# Mutating an antibody Fv against a putative Staphylococcaceae lipoprotein

The target was a putative lipoprotein from Staphylococcaceae: MKKWCVLLLSIMFLLAACGQKYDTEINEVTKLEKADRDNSKKVDRKNSNFYVYEGGNVIVMSYQSLAGGTSIRSHLYKKNETTDKYEEDRNINAKKYMKNNEPDYKEENLKE

The starting Fv, with heavy (H:) and light (L:) chains each numbered sequentially, was: VH: EVTLKESGPALVKPTQTLTLTCTFSGFSLSTSNVGVGWIRQPPGKALEWLANIYSDDEKVYNPSLKNRLTISKDTSKNQVVLTMTNMDPVDTATYYCARTYFSTYHVWGQGTMVTVSS VL: DIQMTQSPSSLSASVGDRVTITCLASEDIIEYLAWYQQKPGKAPKLLIYAADILQSGVPSRFSGSGSGTDYTLTISSLQPEDFATYYCQQMFYRNRTFGGGTKVEIK

Backbone model:
Amino acid sequence: MKKWCVLLLSIMFLLAACGQKYDTEINEVTKLEKADRDNSKKVDRKNSNFYVYEGGNVIVMSYQSLAGGTSIRSHLYKKNETTDKYEEDRNINAKKYMKNNEPDYKEENLKE
Amino acid sequence: EVTLKESGPALVKPTQTLTLTCTFSGFSLSTSNVGVGWIRQPPGKALEWLANIYSDDEKVYNPSLKNRLTISKDTSKNQVVLTMTNMDPVDTATYYCARTYFSTYHVWGQGTMVTVSS
Amino acid sequence: DIQMTQSPSSLSASVGDRVTITCLASEDIIEYLAWYQQKPGKAPKLLIYAADILQSGVPSRFSGSGSGTDYTLTISSLQPEDFATYYCQQMFYRNRTFGGGTKVEIK
Repeated sequence: MKKWCVLLLSIMFLLAACGQKYDTEINEVTKLEKADRDNSKKVDRKNSNFYVYEGGNVIVMSYQSLAGGTSIRSHLYKKNETTDKYEEDRNINAKKYMKNNEPDYKEENLKE
Repeated sequence: EVTLKESGPALVKPTQTLTLTCTFSGFSLSTSNVGVGWIRQPPGKALEWLANIYSDDEKVYNPSLKNRLTISKDTSKNQVVLTMTNMDPVDTATYYCARTYFSTYHVWGQGTMVTVSS
Repeated sequence: DIQMTQSPSSLSASVGDRVTITCLASEDIIEYLAWYQQKPGKAPKLLIYAADILQSGVPSRFSGSGSGTDYTLTISSLQPEDFATYYCQQMFYRNRTFGGGTKVEIK
């Protein structure tokens, strides 16, 4: 069995593991942001982008402004290391953070 | 050591405006996710949250009291100020300020009793 | 608007008893819940946050549990200093809501 077959299996295994790492965290952040927007049905996972940093310690959620137009809103959530629960950190500019940092994982559902 | 202390009048007449000051030490209201909140408790009754102010100057108010409340901060003085308009005898309570971090109130002032009466 | 319903409103117990207090949220709050203890004439004291994490310095006889809408504070063996009123508080919405309180009295 050739080195190529072993390499391909290793890549597939890593991709499958990565594809499930942040599902719970992304769902939690989505629920928190939705609650902060008066439970708006327009704020949901399928209409948002997610960028995960620092092994899950930081998640940025981006979605189209509820007021309409082309504006994208970005909100940065930090994990409390003791509880593993998230809270928005409004003192950090989310778009500047994204520009200056490279995500560990991303899920992009917004249409271009 | 983190401490908070409430100050303001002990007696207020109906329709007057209450102004309460929370003076704190041992932390700065410039740290991420840190805020100061106000909670009141009528004698023998449950706790009622009034308002929070955060390091980024975001303000959150109890929806049922929103039109009567104003919260502000002076970071250089380590103070948070709560103003409540149109006081009524039902507003008689002990008023607490407390440090909030990750949505809990882990350090509280001793509270100040405010009586509203003619 | 989220409602936090505590039960019972009061209870009587003896030293050594196991005490259970419940808090029902009108919506799923995904374990974003805190518990406070308050003694007469004193400010509340944080006991538990994130449903089940003990605050530093809180005795291990206190525990929290629950998920979704249903949460429980348990005192495994009631001590004389535990006679107090207990409040839950949801940590999920930024506009905070406390429960109505549960007064624990000596029998």

All structures and outcomes came from comparing computer-predicted complexes, and none was measured.

## Trial 1: H:Ser103 to Arg

Mutating H:Ser103 in CDR-H3 to Arg raised predicted affinity greatly. The serine had only grazed target Glu87, whereas the arginine formed salt bridges with both Glu87, on a strand, and Asp36, on a helix. Neighbouring H:Phe102 also gained contact with target Thr83. A long, positive side chain probably suited the space between these acidic residues. The mutation was carried forward.

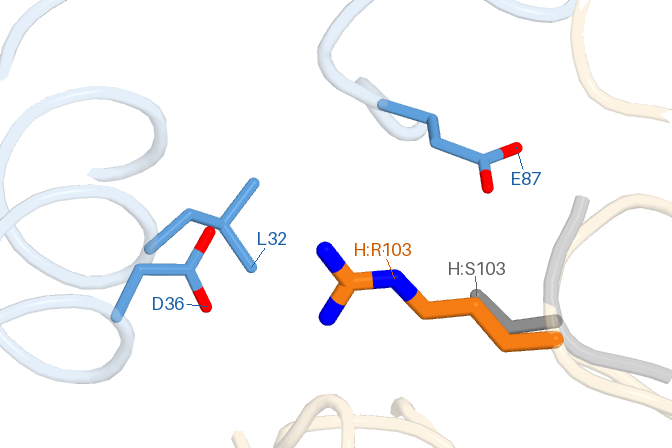
H:Ser103 to Arg near target Leu32, Asp36 and Glu87, with the old side chain gray, the new one orange and target residues blue. Each close-up shows one of several predicted models, with close polar atoms joined by dashes; a bond that most other predictions lack is treated as absent in the text.

## Trial 2: H:Asn33 to Gly

Replacing H:Asn33 in CDR-H1 with Gly gave a poorer predicted binder than the best design so far. The asparagine had rested against target Glu87 and Asp89, while glycine merely brushed Asn91. Removing the side chain presumably left that patch uncovered and may have loosened the loop. Asparagine stayed.

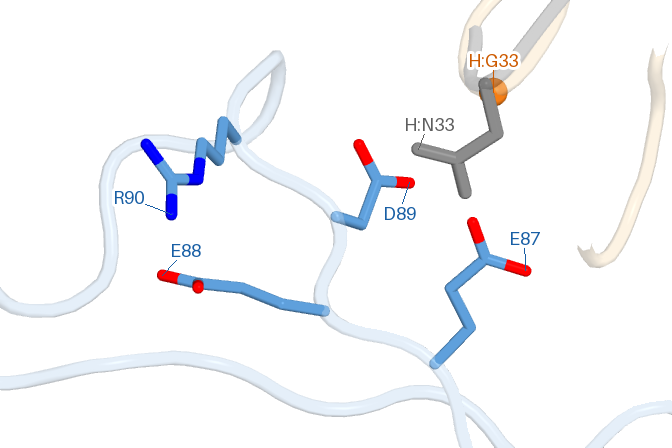
H:Asn33 to Gly, with target Glu87, Glu88, Asp89 and Arg90.

## Trial 3: H:Asn33 to Lys

With H:Asn33 changed to Lys, computed binding went down. Lysine lay against target Glu87 and Asp89 as asparagine had, but formed no salt bridge despite their opposite charge. The contacts did not explain the decline, and the mutation was dropped.

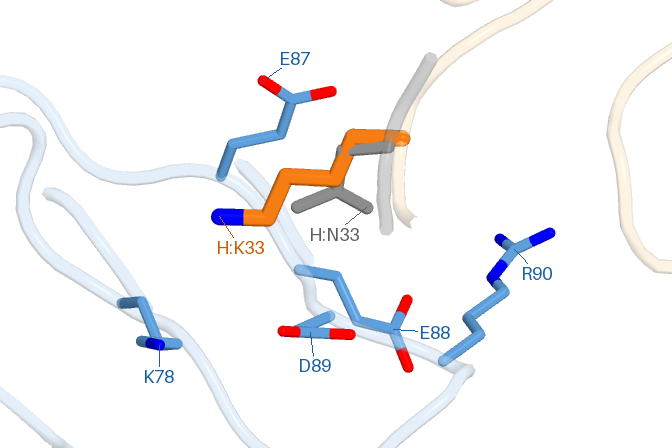
H:Asn33 to Lys, with target Lys78 and Glu87 through Arg90.

## Trial 4: L:Phe92 to Thr

The modelled interface deteriorated when L:Phe92 in CDR-L3 became Thr. The ring had covered Lys31, Leu32 and Ala35 on the target helix, but threonine scarcely reached Ala35 and Asp36. Other contacts shifted: L:Arg94 gained a salt bridge to target Asp38, while H:Phe102 and L:Tyr32 lost some packing. The helix seemed to favor a broad nonpolar partner, and phenylalanine was kept.

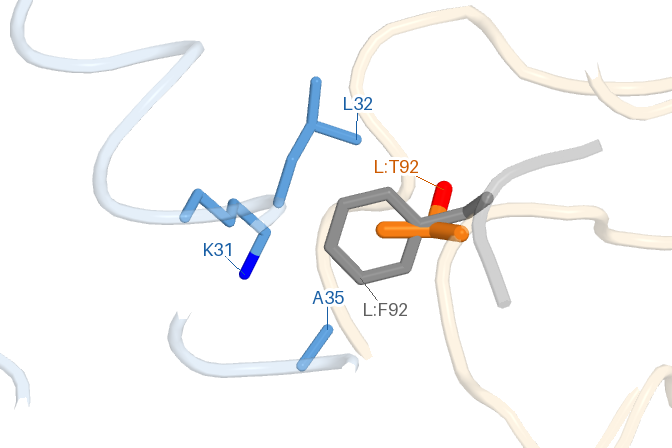
L:Phe92 to Thr, with target Lys31, Leu32 and Ala35.

## Trial 5: H:Asp56 to Gln and H:Glu58 to Asp

Two CDR-H2 mutations, H:Asp56 to Gln and H:Glu58 to Asp, together made a better predicted binder. Position 56 went from skimming target Arg90 and Asn91 to lying against Asn91. The shorter H:Asp58 gave up the glutamate's packing and salt bridge with target Arg90, while H:Arg103 gained packing on target Glu87. The new contacts may have outweighed the lost ones, but neither mutation could be credited alone. Both were carried forward.

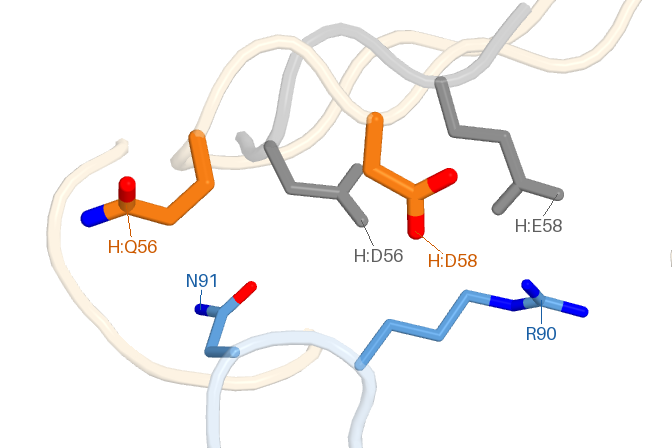
H:Asp56 to Gln and H:Glu58 to Asp, with target Arg90 and Asn91.

## Trial 6: L:Arg94 to Lys

Exchanging L:Arg94 in CDR-L3 for Lys made predicted affinity fall steeply. Arginine had packed against target Asp36 and Arg90, despite sharing the latter's charge. Lysine instead formed a salt bridge with target Asp38. Meanwhile H:Arg103 lost its salt bridge to target Glu87, although it and H:Phe102 gained backbone hydrogen bonds to that residue. Keeping the charge was apparently no substitute for arginine's flat guanidinium group, and arginine stayed.

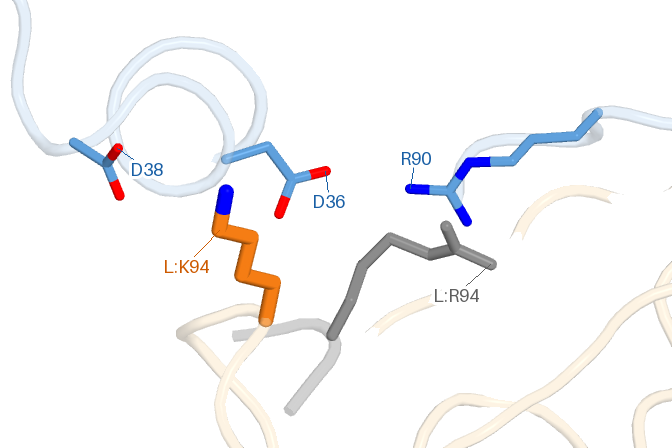
L:Arg94 to Lys, with target Asp36, Asp38 and Arg90.

## Trial 7: H:Phe102 to Ser

With Ser in place of H:Phe102 in CDR-H3, the Fv was predicted to bind far more weakly. The ring had spanned target Asn80, Thr83, Lys85 and Glu87, whereas serine offered only a hydrogen bond to Asn80. The salt bridge from H:Arg103 to target Glu87 also disappeared, suggesting that the ring both covered this surface and helped position its neighbour. The mutation was discarded.

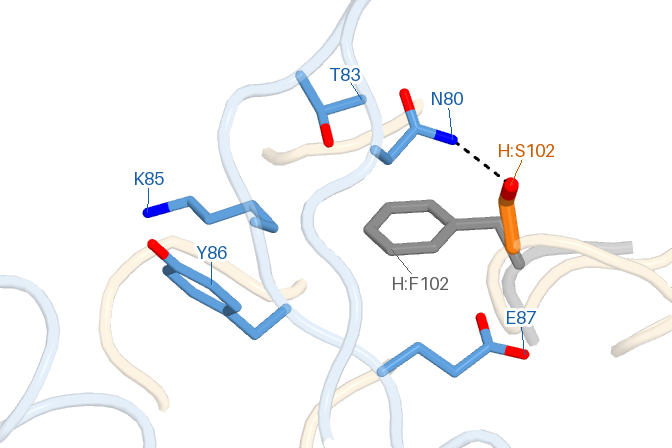
H:Phe102 to Ser, with target Asn80, Thr83, Lys85, Tyr86 and Glu87.

## Trial 8: L:Ile53 to Val

Computed binding went up when L:Ile53 in CDR-L2 was shortened to Val. Isoleucine had made only glancing contact with target Thr82 and Thr83, while valine settled against Thr83. Both side chains are branched and nonpolar, so the smaller one probably fitted this target loop more comfortably. This became the best design so far.

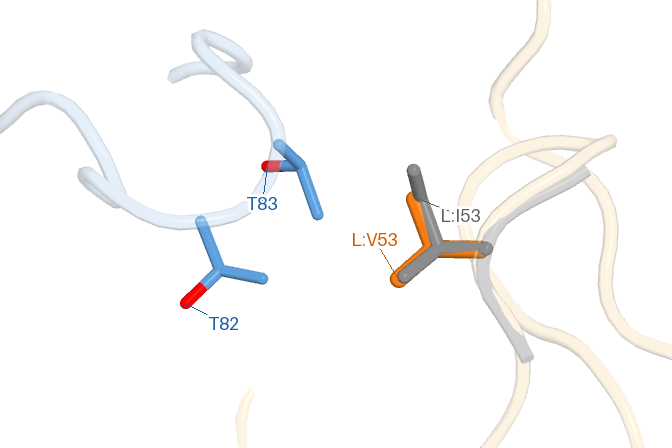
L:Ile53 to Val, with target Thr82 and Thr83.

## Trial 9: L:Glu31 to Arg

Changing L:Glu31 in CDR-L1 to Arg produced a much poorer predicted binder. Glutamate had formed a salt bridge with target Lys85, which arginine hardly touched. Reversing the charge removed that attraction and probably introduced repulsion. Glutamate was retained.

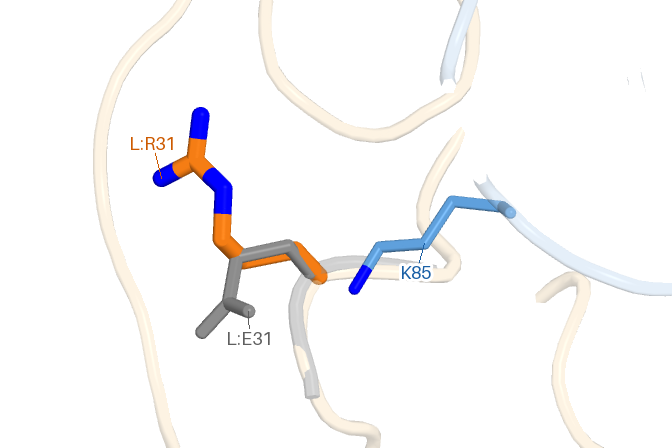
L:Glu31 to Arg, with target Lys85.

## Trial 10: H:Phe102 to Ser

H:Phe102 to Ser was tried again, now alongside L:Val53, and the modelled interface deteriorated sharply. A hydrogen bond to target Asn80 once more replaced the ring's broad packing, and H:Arg103 again lost its salt bridge to target Glu87. The repeat supported the idea that these adjacent CDR-H3 residues worked together. Phenylalanine stayed.

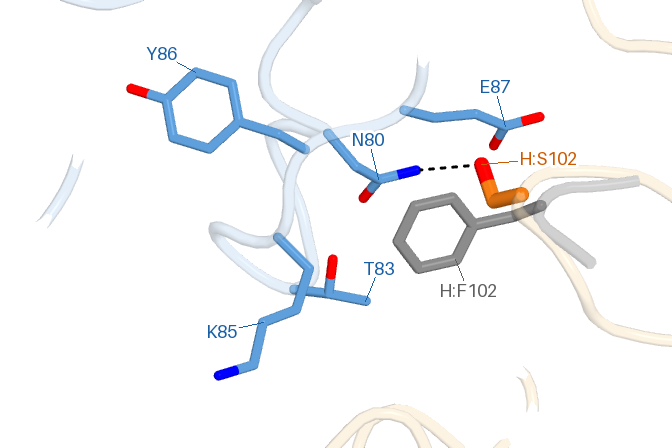
H:Phe102 to Ser, with target Asn80, Thr83 and Lys85 through Glu87.

## Trial 11: L:Tyr93 to Phe

Predicted affinity fell on mutating L:Tyr93 in CDR-L3 to Phe. The ring still lay against target Ala35, but without a hydroxyl it could not hydrogen-bond to Asn39. L:Glu27 picked up a hydrogen bond to target Asn39, and L:Ile30 lost its packing on target Glu28. The substitute bond apparently did not make up for the losses, and tyrosine was kept.

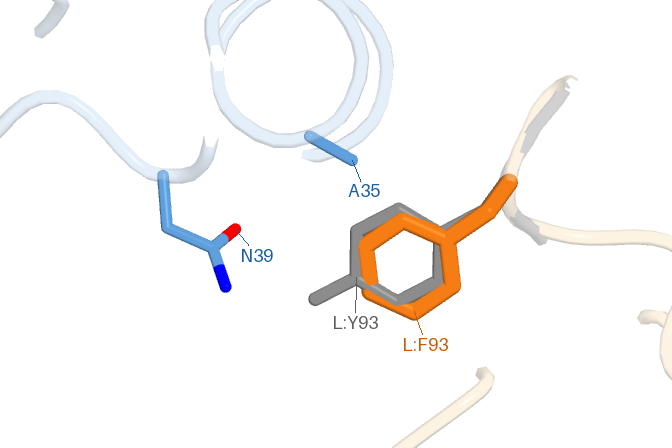
L:Tyr93 to Phe, with target Ala35 and Asn39.

## Trial 12: H:Gln56 to Asn

When H:Gln56 in CDR-H2 was shortened to Asn, the design was predicted to bind more weakly. In this comparison both amides only skirted target Arg90 and Asn91, and H:Asn33 gained packing on target Asp89. These contacts offered no clear reason for the result. Glutamine remained.

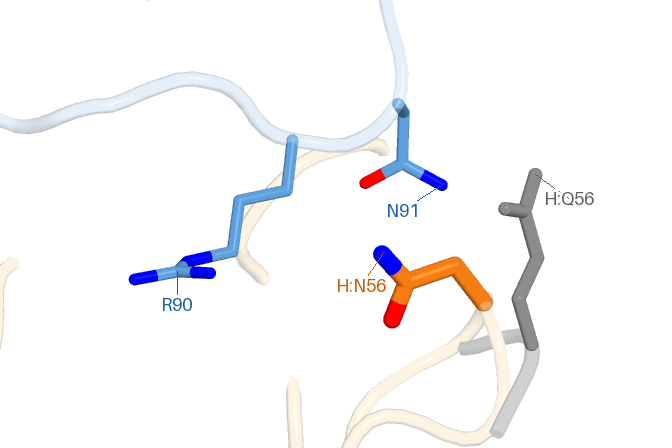
H:Gln56 to Asn, with target Arg90 and Asn91.

## Trial 13: L:Arg94 to Lys

L:Arg94 to Lys was repeated with L:Val53 present, and computed binding went far down. This time lysine kept contact with target Asp36 and added a backbone hydrogen bond to it, but left Arg90 and approached the positively charged Arg37. As in trial 6, H:Arg103 lost its salt bridge to target Glu87, so part of the cost may have arisen in the other chain. Arginine was retained.

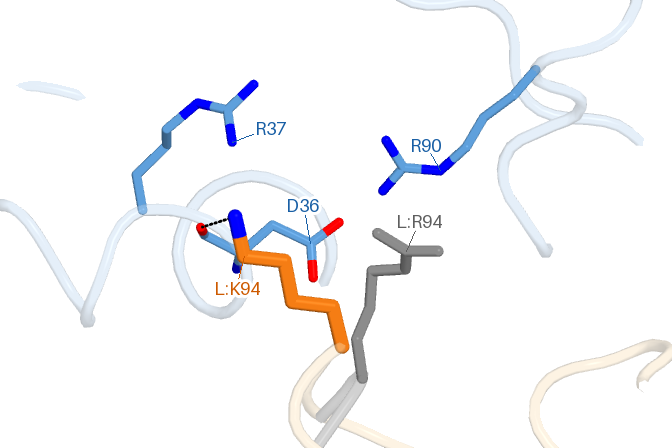
L:Arg94 to Lys, with target Asp36, Arg37 and Arg90.

## Trial 14: H:Tyr101 to Arg

Substituting Arg for H:Tyr101 in CDR-H3 yielded a poorer predicted binder. Tyrosine had only a faint contact with target Asn80, and arginine found no consistent partner. So small a difference explained little, though the ring may have supported the loop's shape. The mutation was set aside.

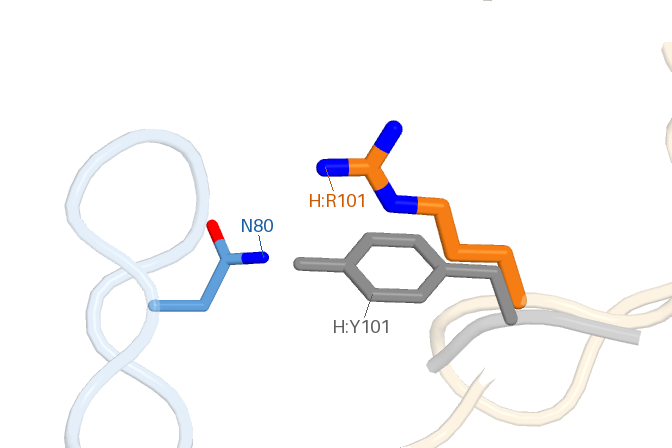
H:Tyr101 to Arg, with target Asn80.

## Trial 15: H:Ser32 to Gly

Predicted affinity was essentially unchanged after H:Ser32 in CDR-H1 became Gly. Serine's packing against target Asn91 dwindled to a light touch, and L:Ile30 lost its packing on target Glu28. Neither contact seemed decisive here. The best design so far kept its serine.

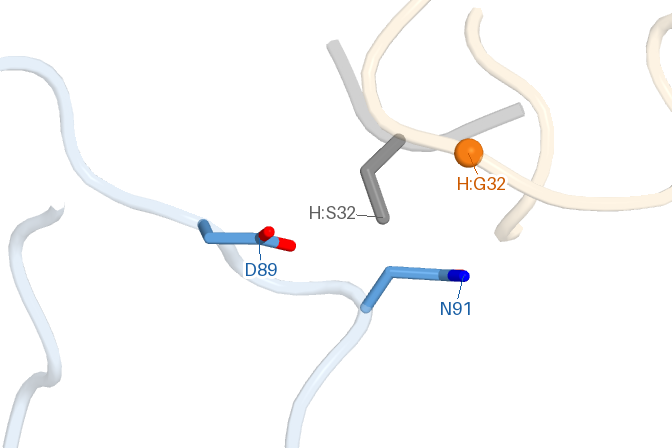
H:Ser32 to Gly, with target Asp89 and Asn91.

## Trial 16: L:Tyr49 to Arg and L:Arg94 to Lys

Combining the framework mutation L:Tyr49 to Arg with L:Arg94 to Lys made the modelled interface deteriorate greatly. L:Arg49 preserved the packing on target Thr83 and added a hydrogen bond to Thr82, while L:Lys94 held target Asp36 but lost Arg90. Given the earlier trials, lysine was the likelier cause, although H:Arg103 kept its salt bridges this time and the effect of L:Arg49 was not isolated. Neither mutation was kept.

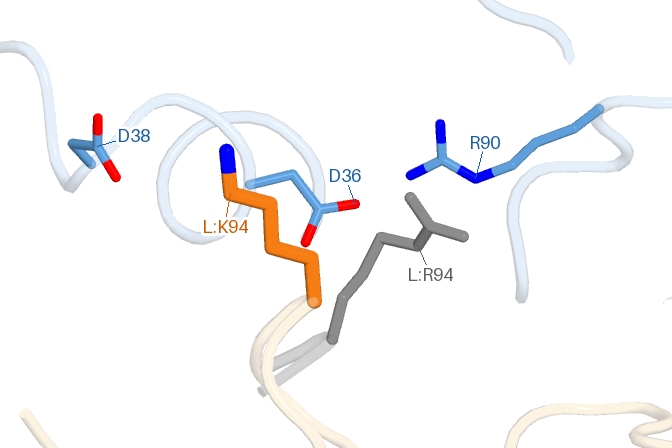
L:Arg94 to Lys, with target Asp36, Asp38 and Arg90.

## Trial 17: H:Asp58 to Leu

The mutation of H:Asp58 in CDR-H2 to Leu gave a far poorer predicted binder. Aspartate had lain just within reach of target Arg90. The leucine variant could not be placed reliably on the target, so its contacts remained unknown. An acidic residue may suit the surroundings of Arg90 better than a nonpolar one, but this was only conjecture. Aspartate stayed.

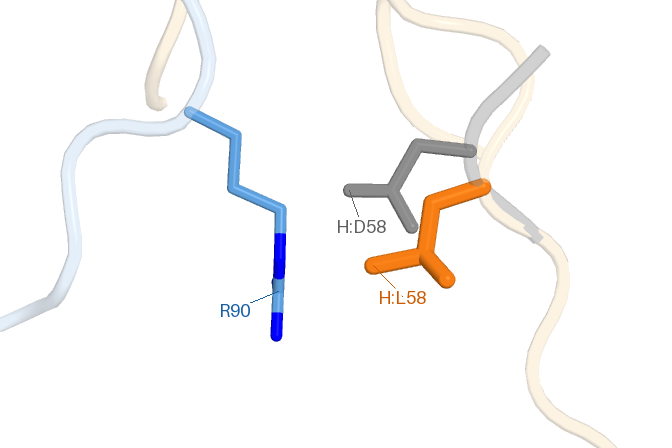
H:Asp58 to Leu, with target Arg90.

## Trial 18: L:Glu31 to Ser

With L:Glu31 mutated to Ser, computed binding went down. The short, neutral side chain barely reached target Lys85, and the salt bridge was gone. The decline was smaller than with arginine, consistent with removal of a complementary charge costing less than its reversal. Glutamate was kept.

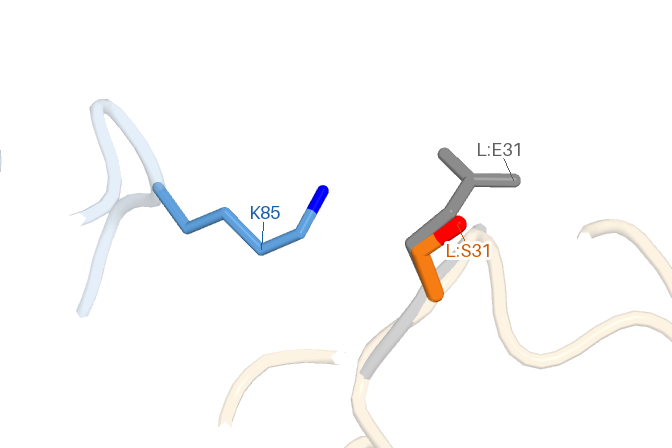
L:Glu31 to Ser, with target Lys85.

## H:Gln56, H:Asp58, H:Arg103 and L:Val53 together

The best design overall emerged from trial 8 and was predicted to bind far more tightly than the starting Fv, with a confidently modelled interface. It carried H:Asp56 to Gln, H:Glu58 to Asp, H:Ser103 to Arg and L:Ile53 to Val.

Its sequence was: VH: EVTLKESGPALVKPTQTLTLTCTFSGFSLSTSNVGVGWIRQPPGKALEWLANIYSQDDKVYNPSLKNRLTISKDTSKNQVVLTMTNMDPVDTATYYCARTYFRTYHVWGQGTMVTVSS VL: DIQMTQSPSSLSASVGDRVTITCLASEDIIEYLAWYQQKPGKAPKLLIYAADVLQSGVPSRFSGSGSGTDYTLTISSLQPEDFATYYCQQMFYRNRTFGGGTKVEIK

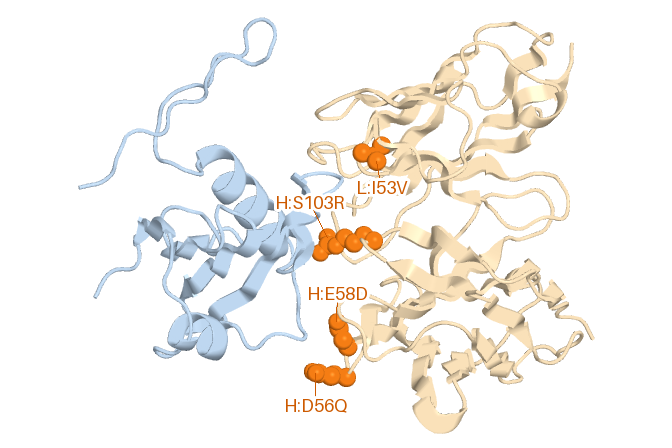
The whole final complex, with the target pale blue, the binder pale orange and the side chains that differ from the start as orange spheres.

## What this target wants from a binder

In CDR-H3, the predictions favored a long, positive side chain at H:103, where arginine bridged target Asp36 and Glu87, beside an aromatic ring at H:102 covering target Asn80, Thr83, Lys85 and Glu87. Elsewhere in the heavy chain they preferred H:Asn33, H:Tyr101 and the pairing of H:Gln56 with H:Asp58, for less evident reasons.

In the light chain, they favored an acid at L:31 opposite target Lys85 and a compact nonpolar residue at L:53 against target Thr83. CDR-L3 did best with phenylalanine at L:92 on the target helix, a tyrosine hydroxyl at L:93 reaching target Asn39, and arginine at L:94 against target Asp36 and Arg90. L:Ile30 and L:Tyr32 also linked the target's helix and strand, but were never varied.

The predictions weighed most heavily against serine at H:102, arginine at L:31, lysine at L:94 and, with an uncertain structure, leucine at H:58. A new hydrogen bond or salt bridge was not enough to raise predicted affinity when it came at the expense of aromatic packing or the H:Arg103 bridge to target Glu87.